The target is an archaeal DNA recombination and repair protein Rad51-like C-terminal domain-containing protein.

Target sequence: MIRLALDKNPEQYSDENLSSIMKIIELNTLNSIMFSDPFLKTIFLNKLILKTNTPIFYLDFDLLYSGYVTSNIISLRNGVTLYRPTKDDWIKTLKTILLKLSENKSMLIMDSLNGLFNLHNEKKDAGRLINSYIMLLSCVAKMSNSCIVLSSITRKKNDEGWALSITGRHVIESNK

Starting nanobody, numbered sequentially along the chain: EVQLVESGGGLVQAGGSLRLSCVASGISISNHIMAWYRQPPGNERDWVATIYPKIKLYADSVKGRFTVSRDNAKNTLYLQMNSLEPEDTATYYCWDLEDQIWGQGTLVTVSS

Modelled complex:
């Protein structure tokens, strides 16, 4: 797993930096990107999508990207399938994604880890469940030479930061 | 009522074999996405293997040594572990993705 962090520094969102990050993403199965600002996250993810030529499966847990598409602020690129999972259909969505990732080289965008946890807010063992999903998705993505981009938001400091490992042996649970 | 119960763990010498069982009760696990995870002492839970109706997937560290399988008639998930190494020492857990439940675990200790 590769971990990246982007703050409000405009140079981090330059075309040169995006090209560098794209090369890293293409070489790694699971890529965790931390953002300090949810709107800059959405702008960055859209720019990443536009530089990508493979099919993209976008899991929009935060509903911000979807809102921009619905309001015509962002035009959805051909080859992007946008999902808005709910508590009731998350398992069905996950099964669909697992199948599609196994078939062809693709990119999976999970936006965001924070929203995925909110989807499980009533579950006692949410951290273990979410780690299990991410490890399974990573395993399937590796099989098809696909990659995963997992976004997250950090507000102040990393007292409850998220760390993930994709060695195939462990996933670090959240501090919650 | 609904539970997964692992068994078959124990002490084994390096190079040995064990077969773990996970018996489901109160639910049918036929055609479910099922997995084995393991938690080494003092560490986090790691993924080991997954079985989906037509797909078996393995962590790199266990490929060629472990085999996951399912017996629908016995409502049981298996993990055949061969060529065991001390690094395989862990509590092994059965997981049902669709029902979002874990078993209680079975301890495997591999001595050098």

All structures and outcomes here are computed rather than measured, so real binding may differ.

What happens on mutating the nanobody's tyrosine 52 to glutamate and leucine 97 to methionine?

Result: The pair is predicted to be harmless but no improvement, so the starting design remains the template, the best design so far. In CDR3, Met97 keeps the packing on target Leu94 and Tyr133, trading Ile91 for Lys95 and Leu98. In CDR2, position 52 goes from grazing target Lys95 to grazing Leu99.

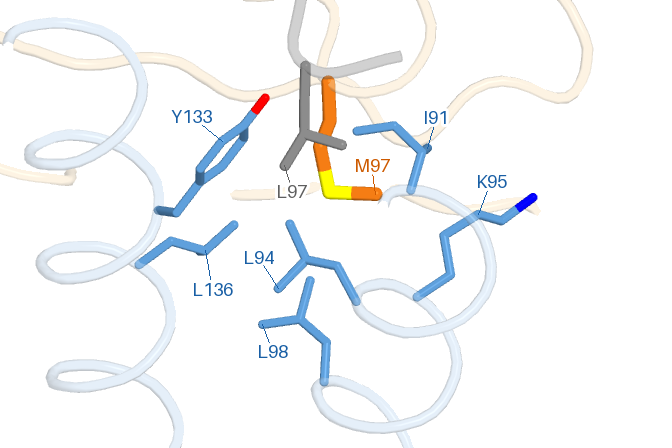
Leucine 97 to methionine near target Leu94, Lys95, Leu98 and Tyr133, with the old side chain gray, the new one orange and target residues blue. Dashes in these pictures mark polar contacts in a single prediction; some don't hold up in repeat predictions, and the text doesn't count them.

What about tyrosine 52 to aspartate with tryptophan 95 to tyrosine?

Result: This mutant comes out behind in the prediction. The template's Trp95, in CDR3, lies against target Leu129, Ser132 and Tyr133. A smaller ring may cover them less well, but the mutant has no reliable placement, and Asp52 could also be responsible.

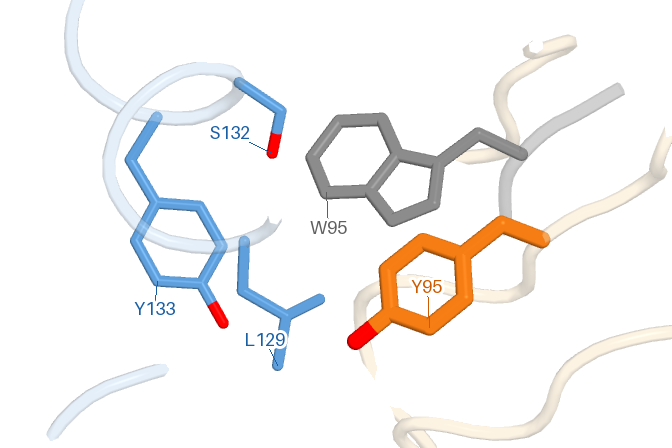
Tryptophan 95 to tyrosine, beside target Leu129, Ser132 and Tyr133.

How does isoleucine 33 to threonine fare alongside glutamine 100 to asparagine?

Result: The calculation disfavors it. Ile33 in CDR1 lightly touches target Lys95, Leu98 and Leu136, while Gln100 in CDR3 packs against target Ile91 and Leu129 and hydrogen-bonds to Lys123 and Tyr133. Both replacements are smaller, and their contacts cannot be assigned with confidence.

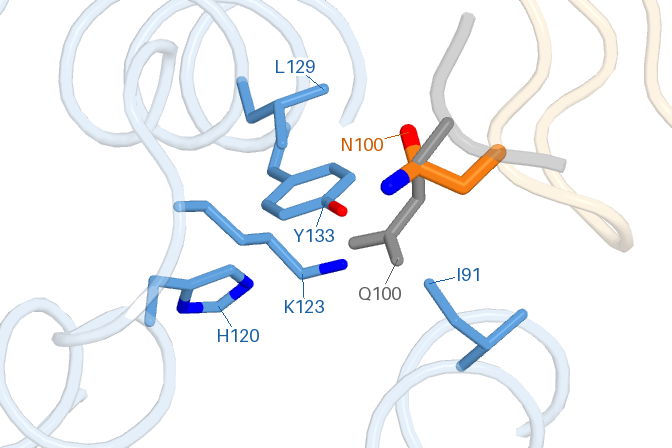
Glutamine 100 to asparagine, among target Ile91, Lys123, Leu129 and Tyr133.

What follows from alanine 59 to isoleucine and leucine 97 to isoleucine?

Result: The mutant underperforms in silico. Ala59 in CDR2 has no steady partner, whereas binder Leu97 rests on target Ile91, Leu94 and Tyr133. Branching near the backbone might fit poorly at either position, though no dependable pose emerges to show it.

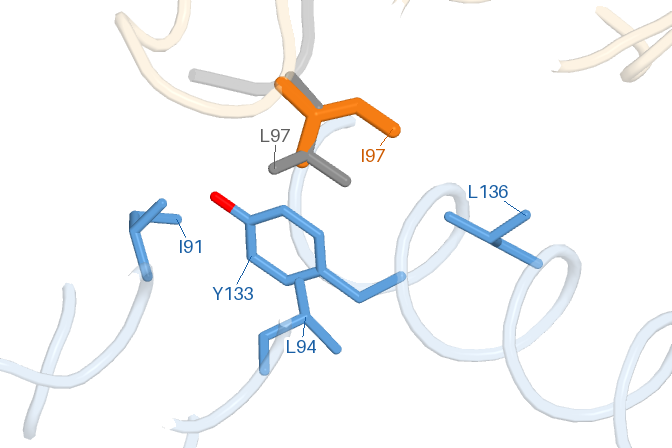
Leucine 97 to isoleucine, near target Ile91, Leu94 and Tyr133.

And isoleucine 33 to leucine with aspartate 99 to asparagine?

Result: Together they are predicted to be harmful. Binder Ile33 only skims the target, and Asp99 in CDR3 makes no lasting contact. The mutant's placement is uncertain, and the contacts do not explain the loss.

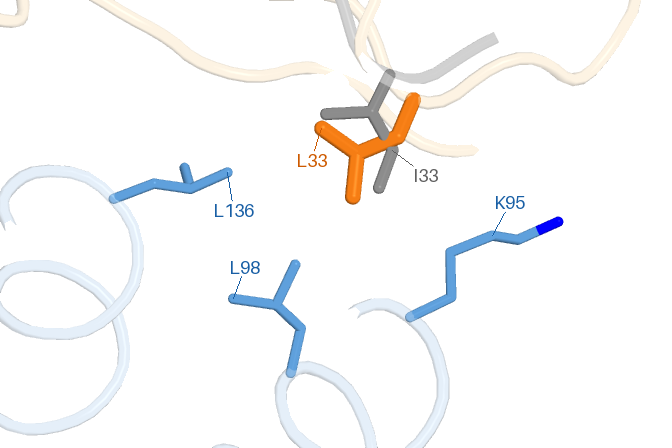
Isoleucine 33 to leucine, facing target Lys95, Leu98 and Leu136.

What does alanine 59 to serine do when paired with tryptophan 95 to tyrosine?

Result: It falls behind the template in the prediction, with no trustworthy pose. Both mutants carrying Tyr95 have lost ground, which suggests that tryptophan's broad ring matters against target Leu129 and its neighbors, although neither isolates that mutation.

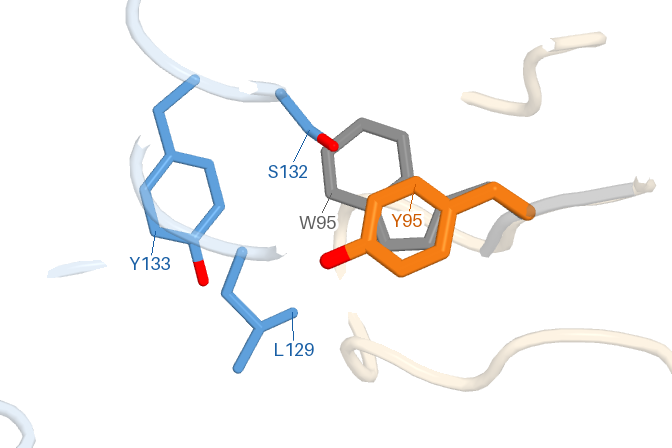
Tryptophan 95 to tyrosine, laid onto the template's pose by target Leu129, Ser132 and Tyr133.

How do asparagine 31 to aspartate and glutamine 100 to asparagine perform together?

Result: This mutant comes out far ahead in the prediction and becomes the template. Position 31 in CDR1, previously without a steady contact, gains a backbone hydrogen bond with target Lys95. Binder Asn100 hydrogen-bonds to target Asp125 in place of glutamine's partners.

The nanobody also shifts, bringing its Ile33, Tyr37 and Tyr52 against target Leu136, Arg128 and Lys95, respectively. Framework Arg45 leaves target Arg128, plausibly easing repulsion between positive charges. Asn100 was disfavored alongside Thr33, so the credit belongs to the present pair.

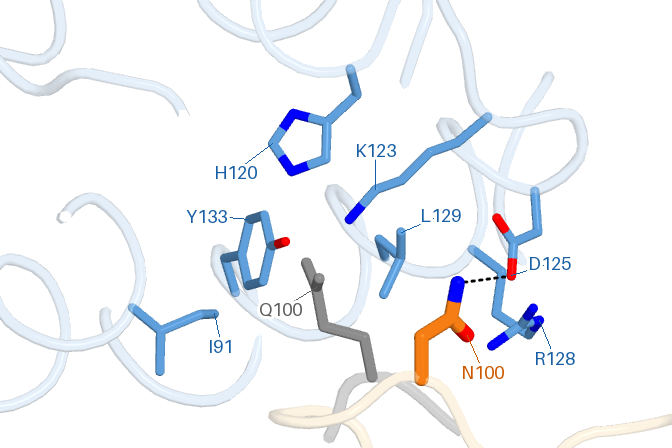
Glutamine 100 to asparagine, with target Lys123, Asp125, Arg128 and Tyr133.

What is the effect of tyrosine 52 to arginine?

Result: It is strongly disfavored by the calculation. The template's Tyr52 now packs against target Lys95 and Leu98. Arginine would bring a positive charge near that lysine, a possible reason why no convincing pose is found.

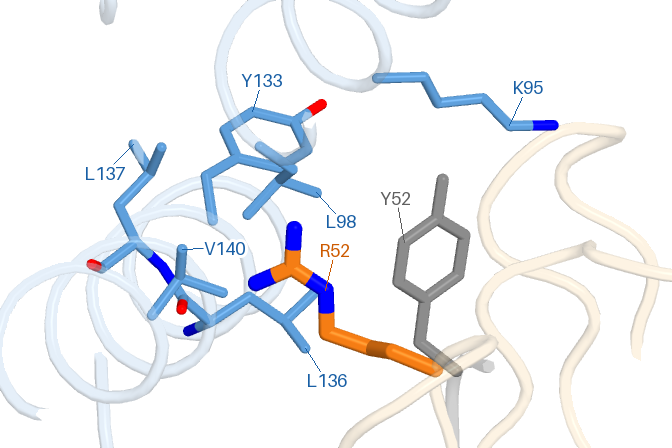
Tyrosine 52 to arginine, laid onto the template's pose near target Lys95, Leu98 and Leu136.

What comes of tyrosine 52 to histidine plus leucine 57 to alanine?

Result: The mutant underperforms badly in silico. His52 moves to target Leu99. In CDR2, Leu57 covered target Met135, Leu136 and Cys139, but alanine merely brushes Cys139 and Met143. The pose shifts, returning binder Arg45 toward target Arg128 and breaking the bond from binder Asn100 to target Asp125. Lost packing and renewed repulsion may both contribute.

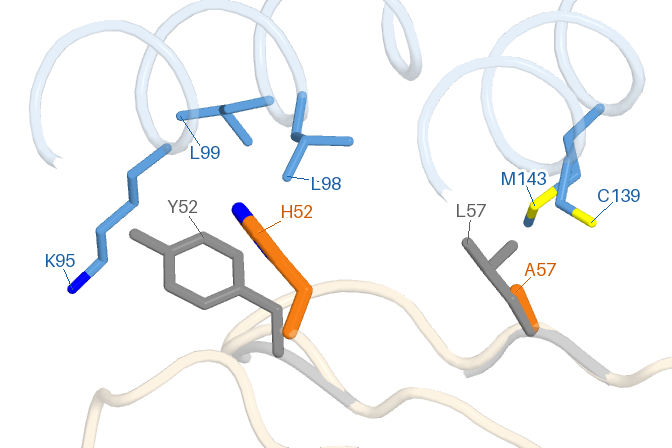
Leucine 57 to alanine and tyrosine 52 to histidine, with the old binder laid onto the new pose, near target Leu99, Cys139 and Met143.

How about tyrosine 52 to leucine?

Result: Leucine is predicted to be helpful and joins the template. It keeps the contact with target Leu98 and gives up Lys95, and its compact nonpolar side chain may suit that leucine better. As the pose adjusts, binder Ile33 moves from target Leu136 to Lys95, and binder Asn100 gains a hydrogen bond to target Arg128.

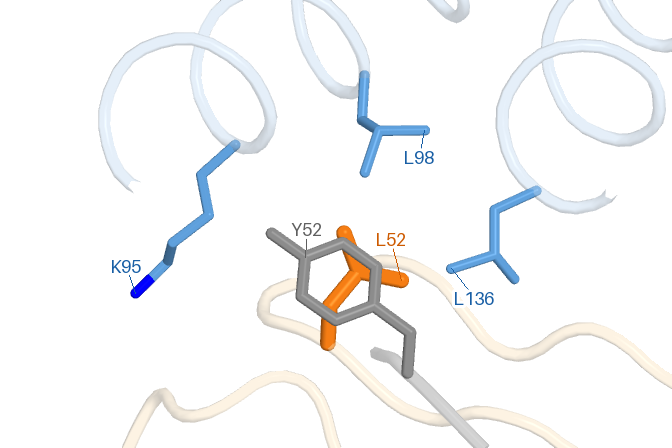
Tyrosine 52 to leucine, beside target Lys95, Leu98 and Leu136.

What happens with glutamate 98 to leucine?

Result: The prediction puts this mutant far behind. Glu98 in CDR3 packs against target Ile91 and Lys95 and forms a salt bridge with the lysine. Leucine cannot pair with that charge, which may explain why the mutant lacks a reliable pose.

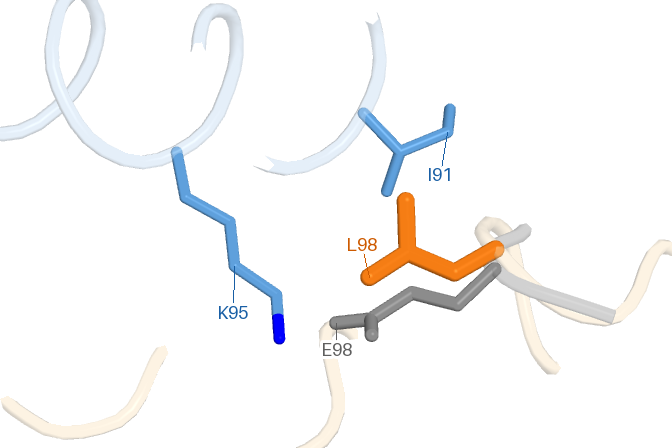
Glutamate 98 to leucine, next to target Ile91 and Lys95.

Where do isoleucine 55 to leucine and glutamate 98 to aspartate lead?

Result: The mutant outperforms the template in silico, and both mutations are carried forward. In CDR2, Ile55 only grazed target Leu98 and Ser102, whereas Leu55 settles against Leu98 and Leu99. Binder Lys54 also reaches target Leu99. The shorter Asp98 retains the Ile91 contact and Lys95 salt bridge on the target. Fuller hydrophobic packing is a plausible cause, though neither mutation is tested alone.

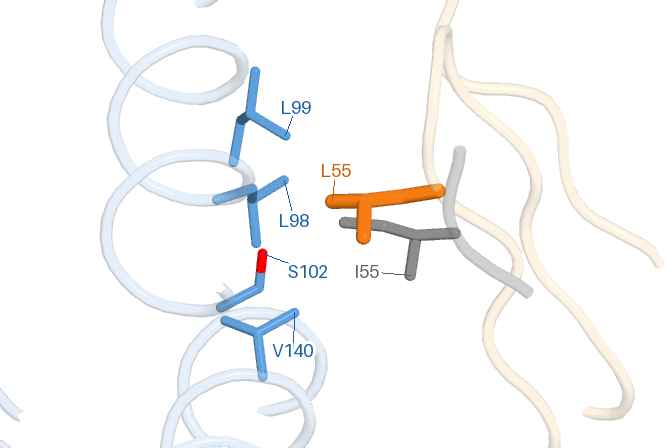
Isoleucine 55 to leucine, among target Leu98, Leu99, Ser102 and Val140.

How does aspartate 31 to serine fare with leucine 97 to phenylalanine?

Result: The combination is predicted to be very harmful. Ser31 preserves the backbone hydrogen bond with target Lys95, and Phe97 adds target Ile91, Leu94 and Leu136 to leucine's Tyr133 contact. However, binder Lys54, Leu55 and Trp95 lose their packing on target Leu99, Leu98 and Arg128, respectively. The bulky ring may disturb the wider fit, or the missing negative charge may matter.

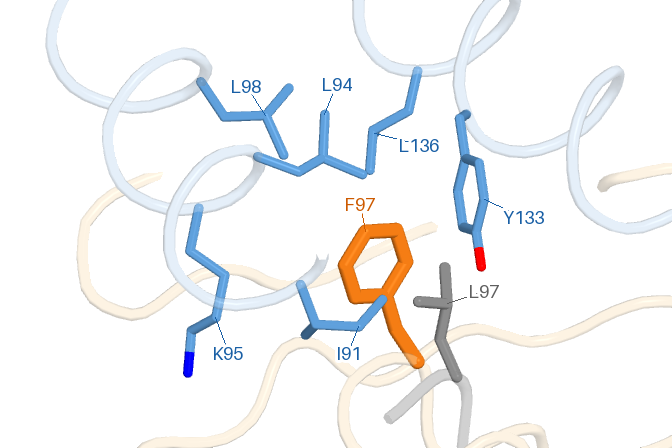
Leucine 97 to phenylalanine, amid target Ile91, Leu94, Tyr133 and Leu136.

What does leucine 57 to arginine do?

Result: The calculation heavily disfavors it. The template's Leu57 sits on target Cys139 and Val140, a nonpolar patch that probably accommodates a charge poorly. The arginine mutant cannot be placed with confidence.

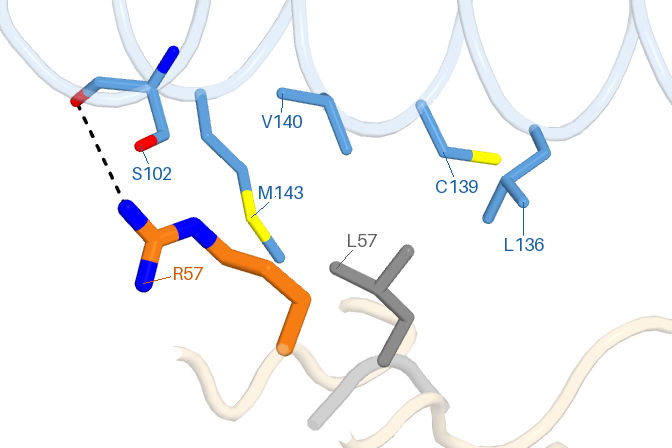
Leucine 57 to arginine, by target Cys139, Val140 and Met143.

What about leucine 52 to aspartate with leucine 57 to phenylalanine?

Result: This mutant comes out far behind in the prediction. Phe57 keeps target Cys139 and Val140 and adds Met143, but Asp52 has no steady contact, and binder positions 52 and 55 both lose target Leu98. The hydrogen bond from binder Asn100 to target Arg128 also disappears. Uncovering target Leu98 may outweigh any benefit from the ring.

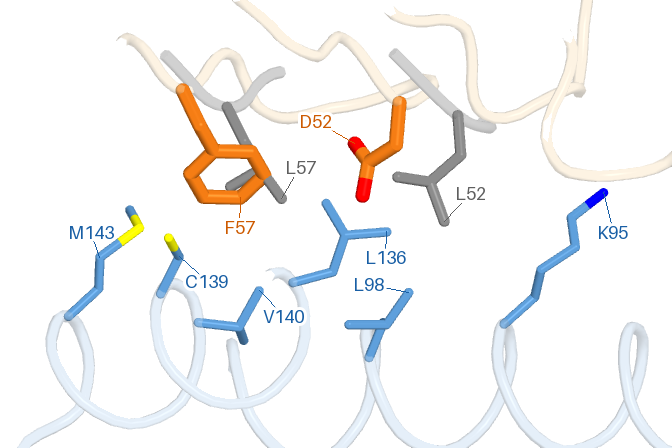
Leucine 57 to phenylalanine and leucine 52 to aspartate, with target Leu98, Cys139, Val140 and Met143.

How do threonine 50 to glycine and leucine 52 to isoleucine compare with the template?

Result: They underperform in silico. Thr50 in CDR2 rests against target Leu136, a contact that glycine, having no side chain, loses. Ile52 still meets target Leu98, but binder Leu55 no longer does. Either loss could account for the decline.

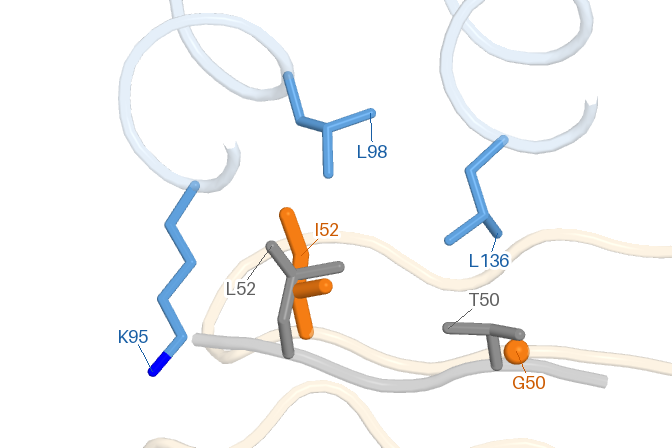
Leucine 52 to isoleucine and threonine 50 to glycine, near target Lys95, Leu98 and Leu136.

The best design overall, far ahead of the start in the prediction, carries Asp31, Leu52, Leu55, Asp98 and Asn100 in a confidently modelled interface: EVQLVESGGGLVQAGGSLRLSCVASGISISDHIMAWYRQPPGNERDWVATILPKLKLYADSVKGRFTVSRDNAKNTLYLQMNSLEPEDTATYYCWDLDDNIWGQGTLVTVSS

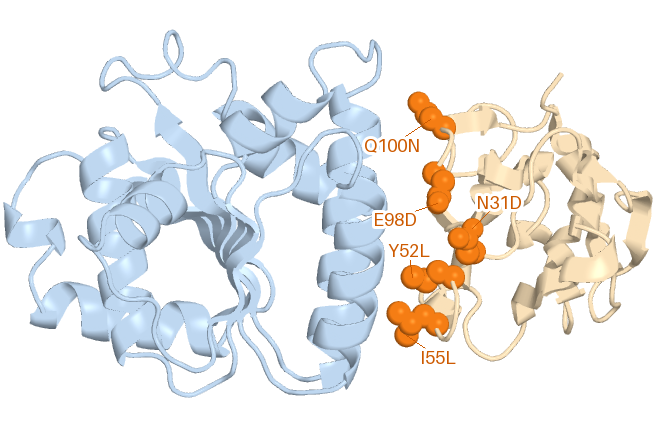
The final complex, with the target pale blue, the binder pale orange and side chains that differ from the start as orange spheres.

For this target, the predictions favor nonpolar coverage of its helices. Binder Leu52 and Leu55 cover target Leu98, with Leu55 also reaching target Leu99. Binder Thr50 meets target Leu136, while binder Trp47 and Leu57 together span target Met135, Cys139 and Val140. In CDR3, a broad Trp95 lies over target Arg128, Leu129 and Ser132, and a medium-sized Leu97 touches target Tyr133.

The favored polar contacts are an acidic side chain at binder position 98 paired with target Lys95, and the combination of Asp31 and Asn100, which provides hydrogen bonds to target Lys95, Asp125 and Arg128. The favored poses also keep binder Arg45 away from target Arg128.

The calculations argue most directly against arginine at binder position 52 or 57 and leucine in place of the acid at 98. Less certainly, because the mutations came in pairs, they disfavor shrinking positions 50, 57 or 95, aspartate at 52, and larger rings at 57 or 97 when packing elsewhere is lost.